# Designing a nanobody against an Actinomycetes acyl carrier protein

Target, the acyl carrier protein: MEREEVVTALEKALTEVLDQPVHDLKGDTRLFEDLHLDSTTALETLMALEDTIGLEVDPEELDADDFETVDKFTDFVLKAKA

Starting nanobody, numbered sequentially along its chain: QVQLVESGGGLVRTGGSLRLSCAASGSPSDILFFKWYRQAPGLQREWIATIFGPGYPKYASSVEGRFTGSRENEETVYLYLNNLEPEDTAVYYCEVLDIGPLENYWGQGTQVTVSS

In silico complex, binder last:
Amino acid sequence: MEREEVVTALEKALTEVLDQPVHDLKGDTRLFEDLHLDSTTALETLMALEDTIGLEVDPEELDADDFETVDKFTDFVLKAKA
Amino acid sequence: QVQLVESGGGLVRTGGSLRLSCAASGSPSDILFFKWYRQAPGLQREWIATIFGPGYPKYASSVEGRFTGSRENEETVYLYLNNLEPEDTAVYYCEVLDIGPLENYWGQGTQVTVSS
């Protein structure tokens, strides 16, 4: 799976979870500070990605760095899909 | 500053049960997950469970079916240890991720000892 595909899936998931359009995410966009996610919407986003792209989150490896920015989160998703 | 306190450990016979708790104090803003780990003497720390913010638990295969995590409230989770075996003897630690500061916090641990 390519990085661009992950970002597109993330935009779609966030659009559904936040009930507002999310597009053109930059790699340095901060998930919590810039997109205003909270613990509930972050979990809902992970669940949406499990449903749409078959993301299998490794609950052992999940860490704060994975949620810092779109780039960090994309790296996390690509690692989980490898 | 968030501070974590684990409790509920103790000495129990094989087949027994314990309830561990992890309580976060210091006014965490929003906890994304609680994680449970354990470390036996001479061994590496082992991840055993993650409980996501609204109470969605995941378990390591070594404890699945025997251990159950639950969220009591925003600042407290429990880990129910059932059908304990001597191999479960370890110090049990919790970790939280508070998304406000986007920082991880760890507790001091609680000892579980399972005798034959």
């Amino acid at each position: 799976m390519e990085r661009e595909e992950v970002v597109t899936a993330l935009e779609k998931a966030l659009t559904e979870v936040l009930d507002q359009p999310v597009h053109d995410l930059k790699g340095d966009t901060r998930l919590f500070e810039d997109l205003h996610l909270d613990s509930t919407t972050a979990l809902e986003t992970l669940m949406a990605l499990e449903d749409t792209i078959g993301l299998e989150v490794d609950p052992e490896e999940l860490d704060a760095d994975d949620f810092e920015t779109v780039d960090k989160f994309t790296d996390f998703v690509l690692k989980a899909k490898a | 500053q968030v501070q974590l306190v684990e409790s509920g450990g103790g000495l129990v016979r094989t087949g027994g049960s314990l309830r561990l708790s992890c309580a976060a104090s210091g006014s965490p803003s929003d906890i994304l997950f609680f994680k449970w780990y354990r470390q036996a003497p001479g061994l590496q720390r082992e991840w055993i469970a993650t409980i996501f913010g609204p109470g969605y638990p995941k378990y390591a295969s070594s404890v699945e079916g025997r251990f159950t995590g639950s969220r009591e409230n925003e600042e407290t989770v429990y880990l129910y240890l059932n059908n304990l075996e001597p191999e479960d003897t370890a110090v049990y630690y919790c970790e939280v991720l508070d998304i406000g500061p986007l920082e991880n916090y760890w507790g001091q641990g609680t000892q579980v000892t399972v005798s034959s």

All structures and outcomes here are computed predictions, not laboratory measurements.

## 1. G53V + I99V

How is this candidate predicted to fare against the starting design?

Result: Better, and it becomes the running best. In CDR2, V53 grazes target S39 and L43, where glycine had no steady contact, while binder Y56 leaves L43. In CDR3, the shorter V99 keeps target F32 and trades D38 for S39. Either swap could be responsible.

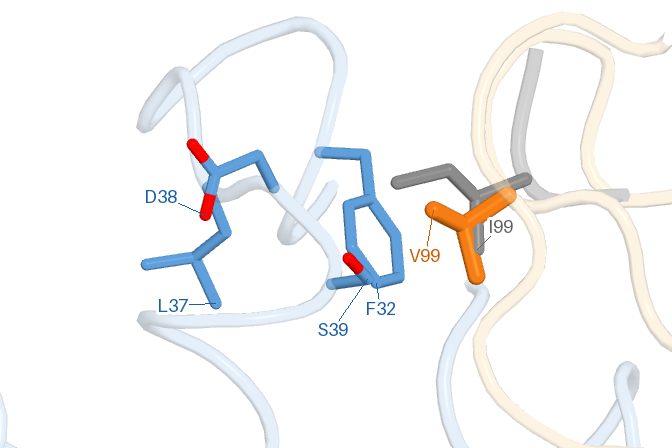
I99V beside target F32, D38 and S39, with the old side chain gray, the new one orange and target residues blue. The close-ups each come from a single predicted structure, whose polar contacts are dashed; the text goes by what most predictions agree on, which may be fewer bonds.

## 2. L102Y

What is the predicted effect of L102Y on binding?

Result: Negative. The CDR3 leucine rests against target F32, A64, F67 and E68. Tyrosine keeps only A64 and E68, suggesting that its rigid, polar-tipped ring fits poorly against the two phenylalanines.

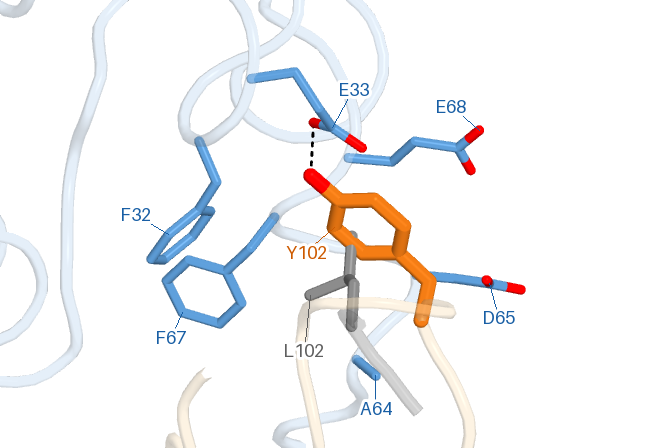
L102Y with target F32, A64, F67 and E68.

## 3. L32V + V53I + L102I

Do these swaps improve or worsen predicted binding?

Result: They worsen it greatly. In CDR1, V32 trades target S39 and F67 for target F32. I53 only brushes target S39 and T40, and I102 reaches just D65 and E68. Binder D30 also loses a hydrogen bond to S39. All three swaps are hydrophobic, so shape probably matters.

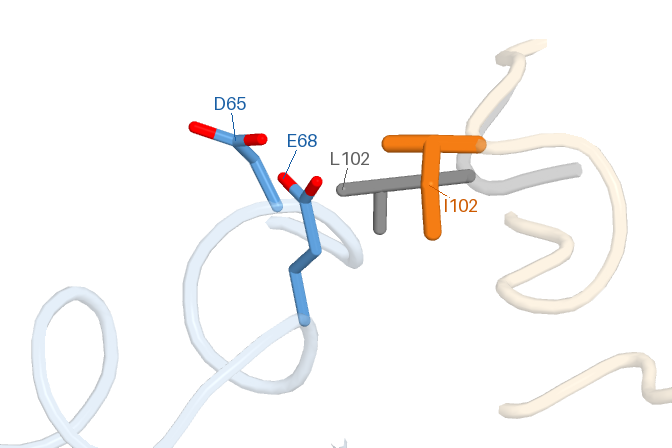
L102I near target D65 and E68, with the old binder laid onto the new pose.

## 4. Y56G

How is Y56G expected to bind compared with the running best?

Result: More tightly, so it is carried forward. Neither residue at this CDR2 position steadily touches the target, but binder P54 now meets target L43. Removing the ring may let the loop settle closer.

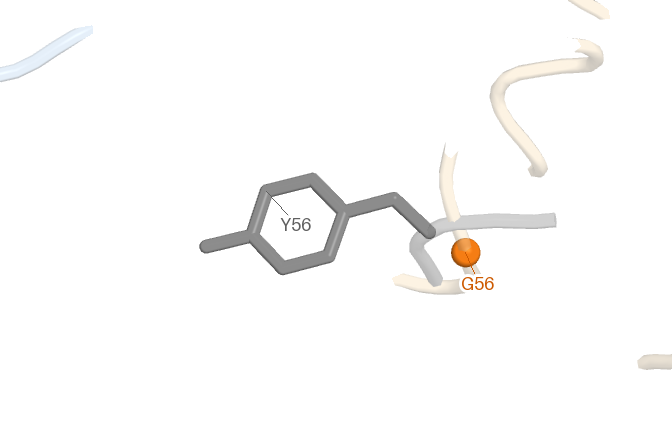
Y56G, with no target residue close enough to draw.

## 5. P54N

Is P54N predicted to be deleterious to binding?

Result: No, it is about neutral, and proline stays. This CDR2 swap exchanges nonpolar contact with target L43 for a hydrogen bond to T40, apparently an even trade.

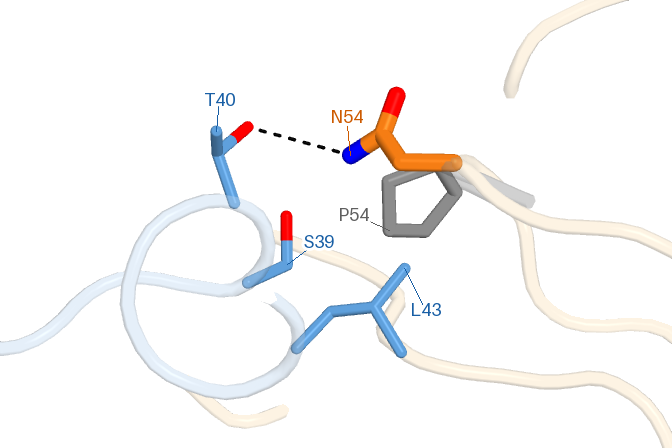
P54N with target S39, T40 and L43.

## 6. F52Y

Could F52Y give a tighter predicted hold?

Result: No, a looser one. The CDR2 phenylalanine lies against target L62, whereas tyrosine merely skims L43. The added hydroxyl probably suits this greasy patch poorly.

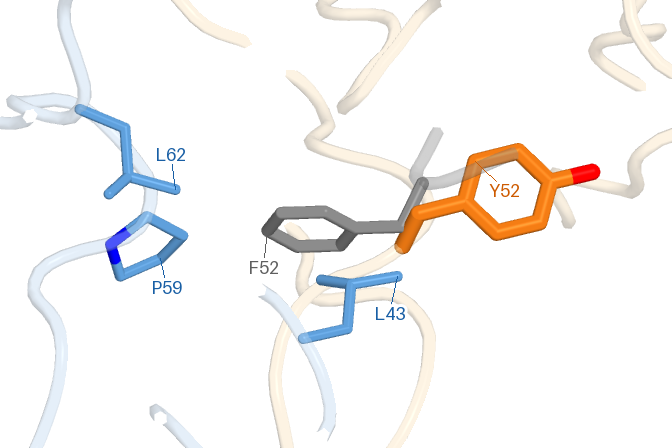
F52Y with target L43, P59 and L62.

## 7. F33I

How does F33I fare against the running best in the prediction?

Result: Far worse. The CDR1 phenylalanine spans target L62 and D63, but isoleucine reaches only L62. Binder L97 picks up D63, while binder L102 loses target F67. The flat ring may help seat neighbouring side chains.

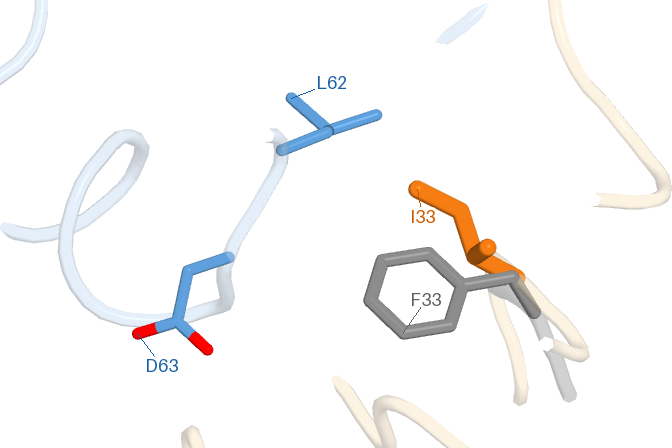
F33I with target L62 and D63.

## 8. F33N + P54N + K58G

What is the computed effect of this trio on binding?

Result: Negative. N33 hardly reaches target L62, N54 again hydrogen-bonds to target T40, and G58 in CDR2 gives up most of lysine's contact with target P59. P54N was neutral alone, so suspicion falls on the others, particularly the lost ring.

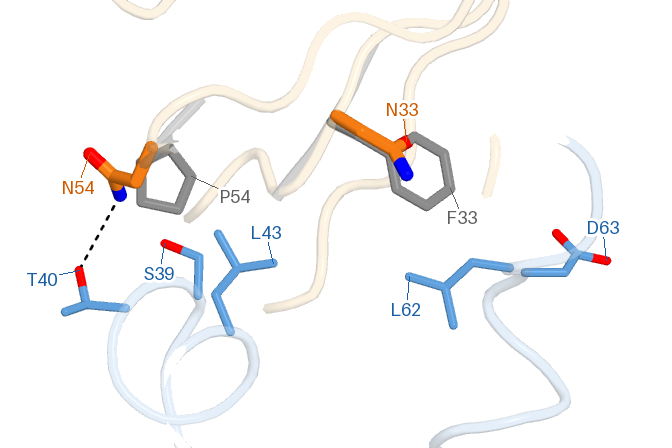
P54N and F33N with target T40, L43, L62 and D63.

## 9. L32V + L102A

Does this pair improve or worsen modelled binding?

Result: It worsens it. V32 keeps target S39 but loses F67, and A102 retains only target E68. The pose shifts, and binder D30 loses its hydrogen bonds to S39. Both leucines reached F67, so shortening them plausibly weakens a shared anchor.

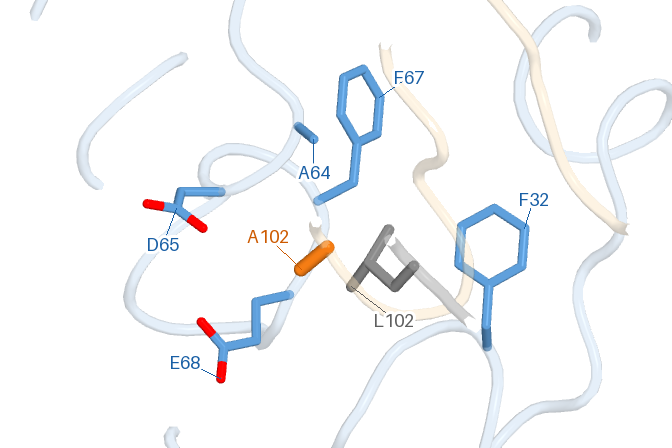
L102A with target F32, A64, F67 and E68.

## 10. L32Y + T50D

How should this candidate bind relative to the running best?

Result: Far more weakly, by prediction, and in a different pose. Y32 has no steady target contact. In CDR2, T50 touched target P59 and hydrogen-bonded to its backbone, but D50 bonds to target S39 instead. An added negative charge may be unwelcome near target E60, though tyrosine could also be responsible.

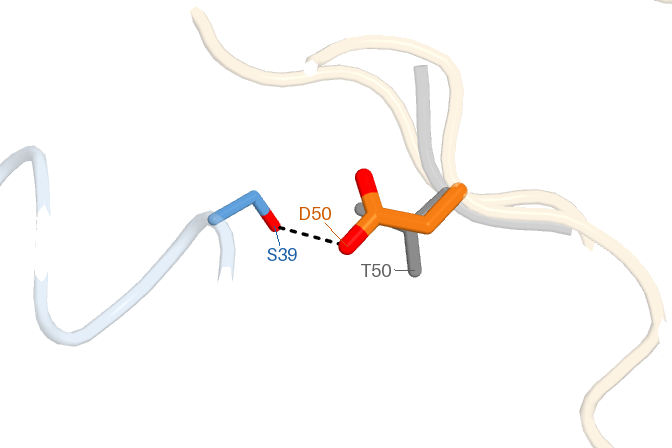
T50D near target S39, with the old binder laid onto the new pose.

## 11. D30H + T50W + V99A

Are these swaps deleterious to predicted binding?

Result: Yes, severely. They replace the binder's hydrogen-bonding partners for target S39 and P59 and trim its contact point for target F32. No reliable pose emerges, so contacts cannot show which swap matters most.

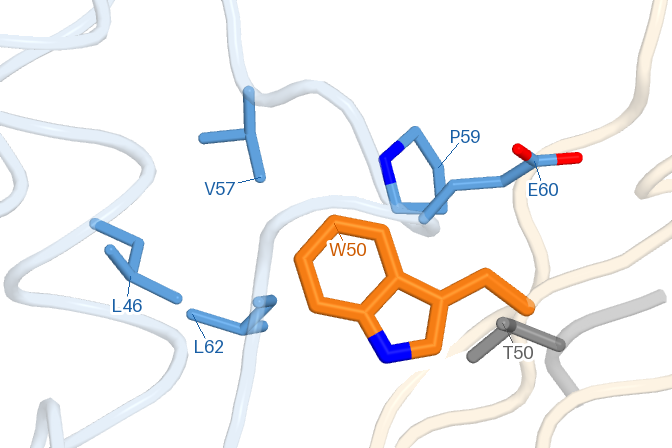
T50W with target L46, P59, E60 and L62.

## 12. F33V + K35H

Could this pair tighten the modelled hold?

Result: No, it is far looser. Binder K35 hydrogen-bonds to the backbone of target E60 and L62, and the shorter histidine makes neither bond. V33 scarcely touches L62, and binder T50 loses its bond to target P59. Lysine's reach probably matters, though losing F33 is already costly alone.

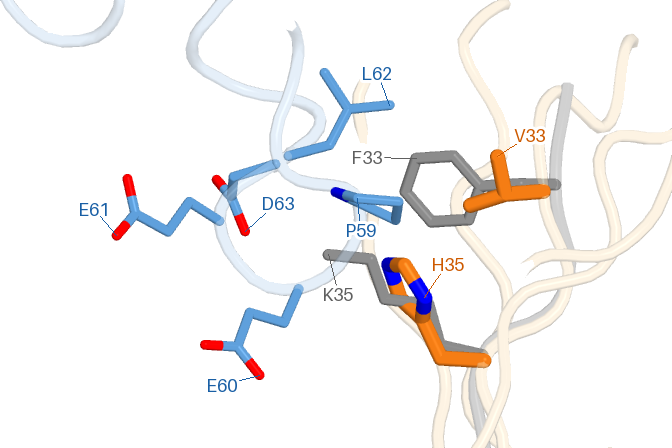
K35H and F33V with target P59, E60, L62 and D63.

## 13. P28I + L32F + E103K

How is this candidate expected to fare against the running best?

Result: About equally, and it is not kept. Binder F32 adds target A42 and L43 to leucine's S39 and F67, while binder F33 loses target L62. Positions 28 in CDR1 and 103 in CDR3 make no steady contact before or after. The broader contact brings no net gain here.

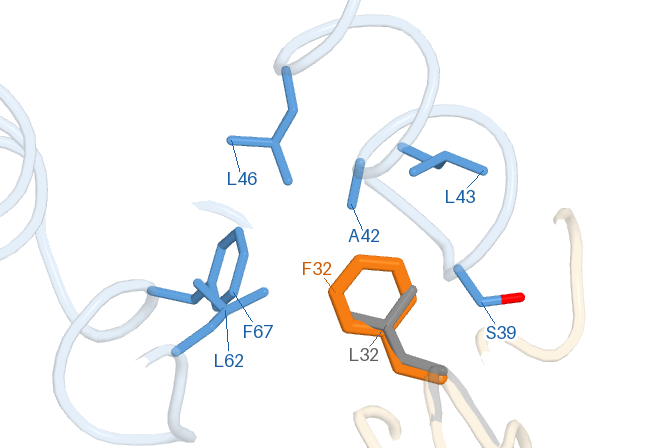
L32F with target S39, A42, L43 and F67.

## 14. F33L

What does F33L do to predicted binding?

Result: The effect is negative, though milder than isoleucine's. Leucine keeps target L62 but loses D63, and binder L102 slips off target A64. Hydrophobicity alone does not seem to replace the ring.

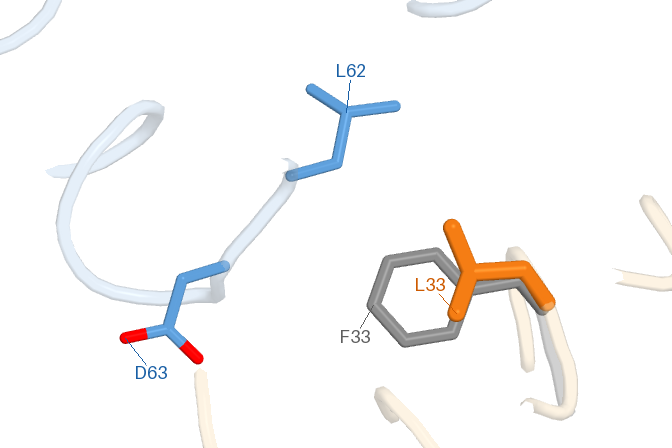
F33L with target L62 and D63.

## 15. L32F + P57V + K58G

Does this combination improve or worsen computed binding?

Result: It improves it, and becomes the running best. Binder F32 again covers target S39, A42, L43 and F67. In CDR2, position 57 stays out of contact, G58 only grazes target P59, and P54 gains target S39. A reshaped loop may complement the larger ring, but no swap is tested alone.

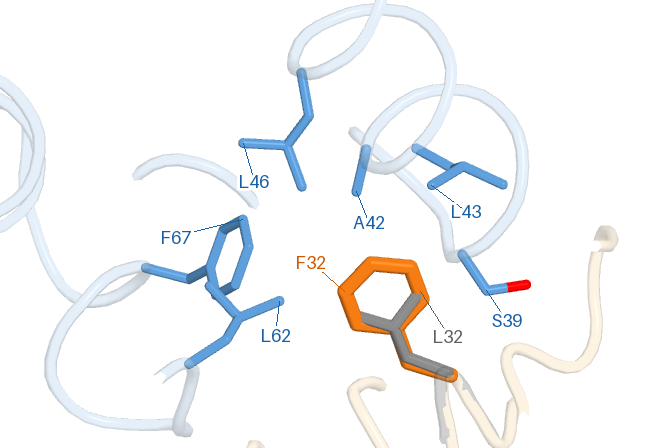
L32F with target S39, A42, L43, L46 and F67.

## 16. D30T

How is D30T predicted to bind compared with the running best?

Result: Far more weakly. The CDR1 aspartate hydrogen-bonds to target S39, including its backbone, whereas threonine only touches it. Binder V99 and L102 lose contacts too. Those bonds apparently outweigh any repulsion from nearby target D38.

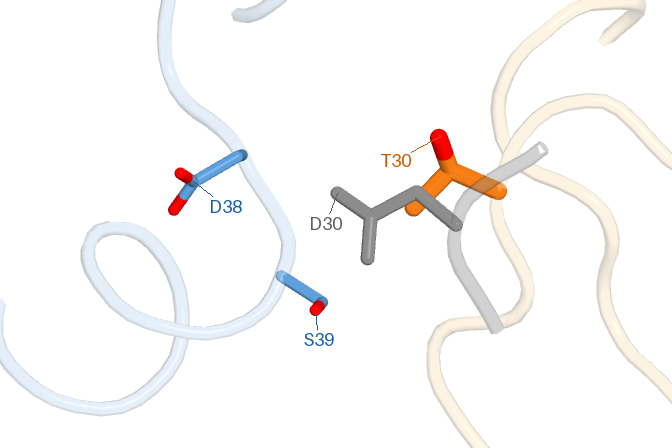
D30T with target D38 and S39.

## 17. D30V + T50S + V99S

Is this candidate expected to harm binding?

Result: Yes, greatly, and no trustworthy pose is found. Valine cannot reproduce D30's side-chain hydrogen bonds, while the serines remove nonpolar bulk that met target P59 and F32. Losing D30 may be enough, but the effects cannot be separated.

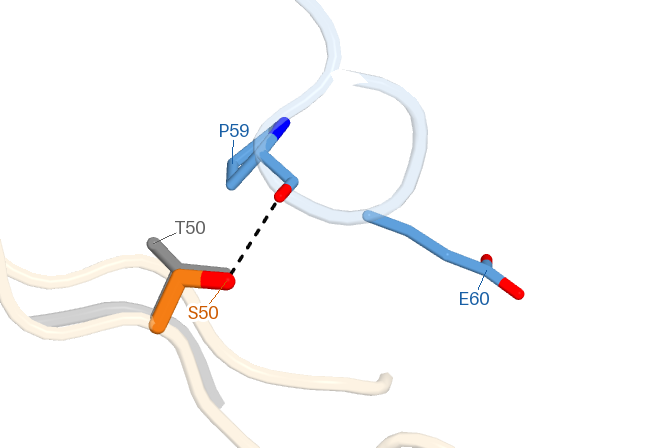
T50S with target P59 and E60.

## What this target wants

The overall best is candidate 15, which carries L32F + G53V + Y56G + P57V + K58G + I99V. It is predicted to bind far better than the start, with a confidently modelled interface.

Final sequence: QVQLVESGGGLVRTGGSLRLSCAASGSPSDIFFFKWYRQAPGLQREWIATIFVPGGVGYASSVEGRFTGSRENEETVYLYLNNLEPEDTAVYYCEVLDVGPLENYWGQGTQVTVSS

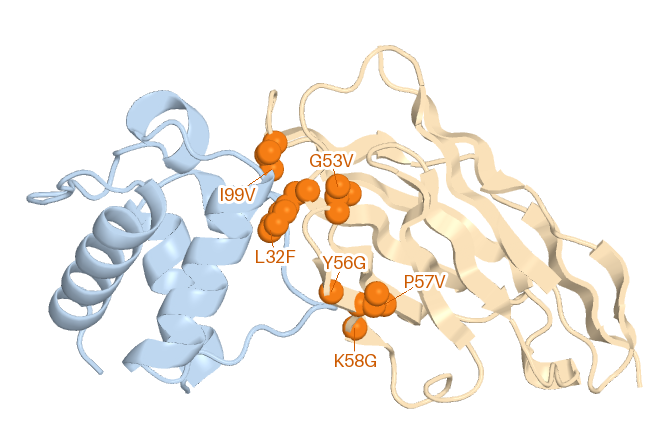
The final complex, with the target pale blue, the binder pale orange and side chains that differ from the start as orange spheres.

The predictions favor well-fitted nonpolar side chains on the target's helices: phenylalanine or leucine at binder 32 against target S39 and F67, and leucine at 102 against target F32, A64, F67 and E68. Binder V99 adds contact with target F32, and binder F52 covers target L43, P59 and L62. Phenylalanine is also preferred at binder 33, although its lack of steady contact in the final model leaves the reason uncertain.

They also favor keeping the hydrogen bonds: binder D30 to target S39, on the evidence of a single swap, and binder K35 and T50 to the backbone of the target's P59 to L62 loop, on the evidence of combined swaps. Binder W47, L97 and N104 make further contacts but go untested. In CDR2, glycine beats tyrosine at 56, and 54 accepts proline or asparagine.

The predictions argue against tyrosine at binder 52 or 102, smaller side chains at 33, and giving up D30 to escape a like charge. Valine or tyrosine at 32 also looks unpromising, though each appears only alongside other swaps.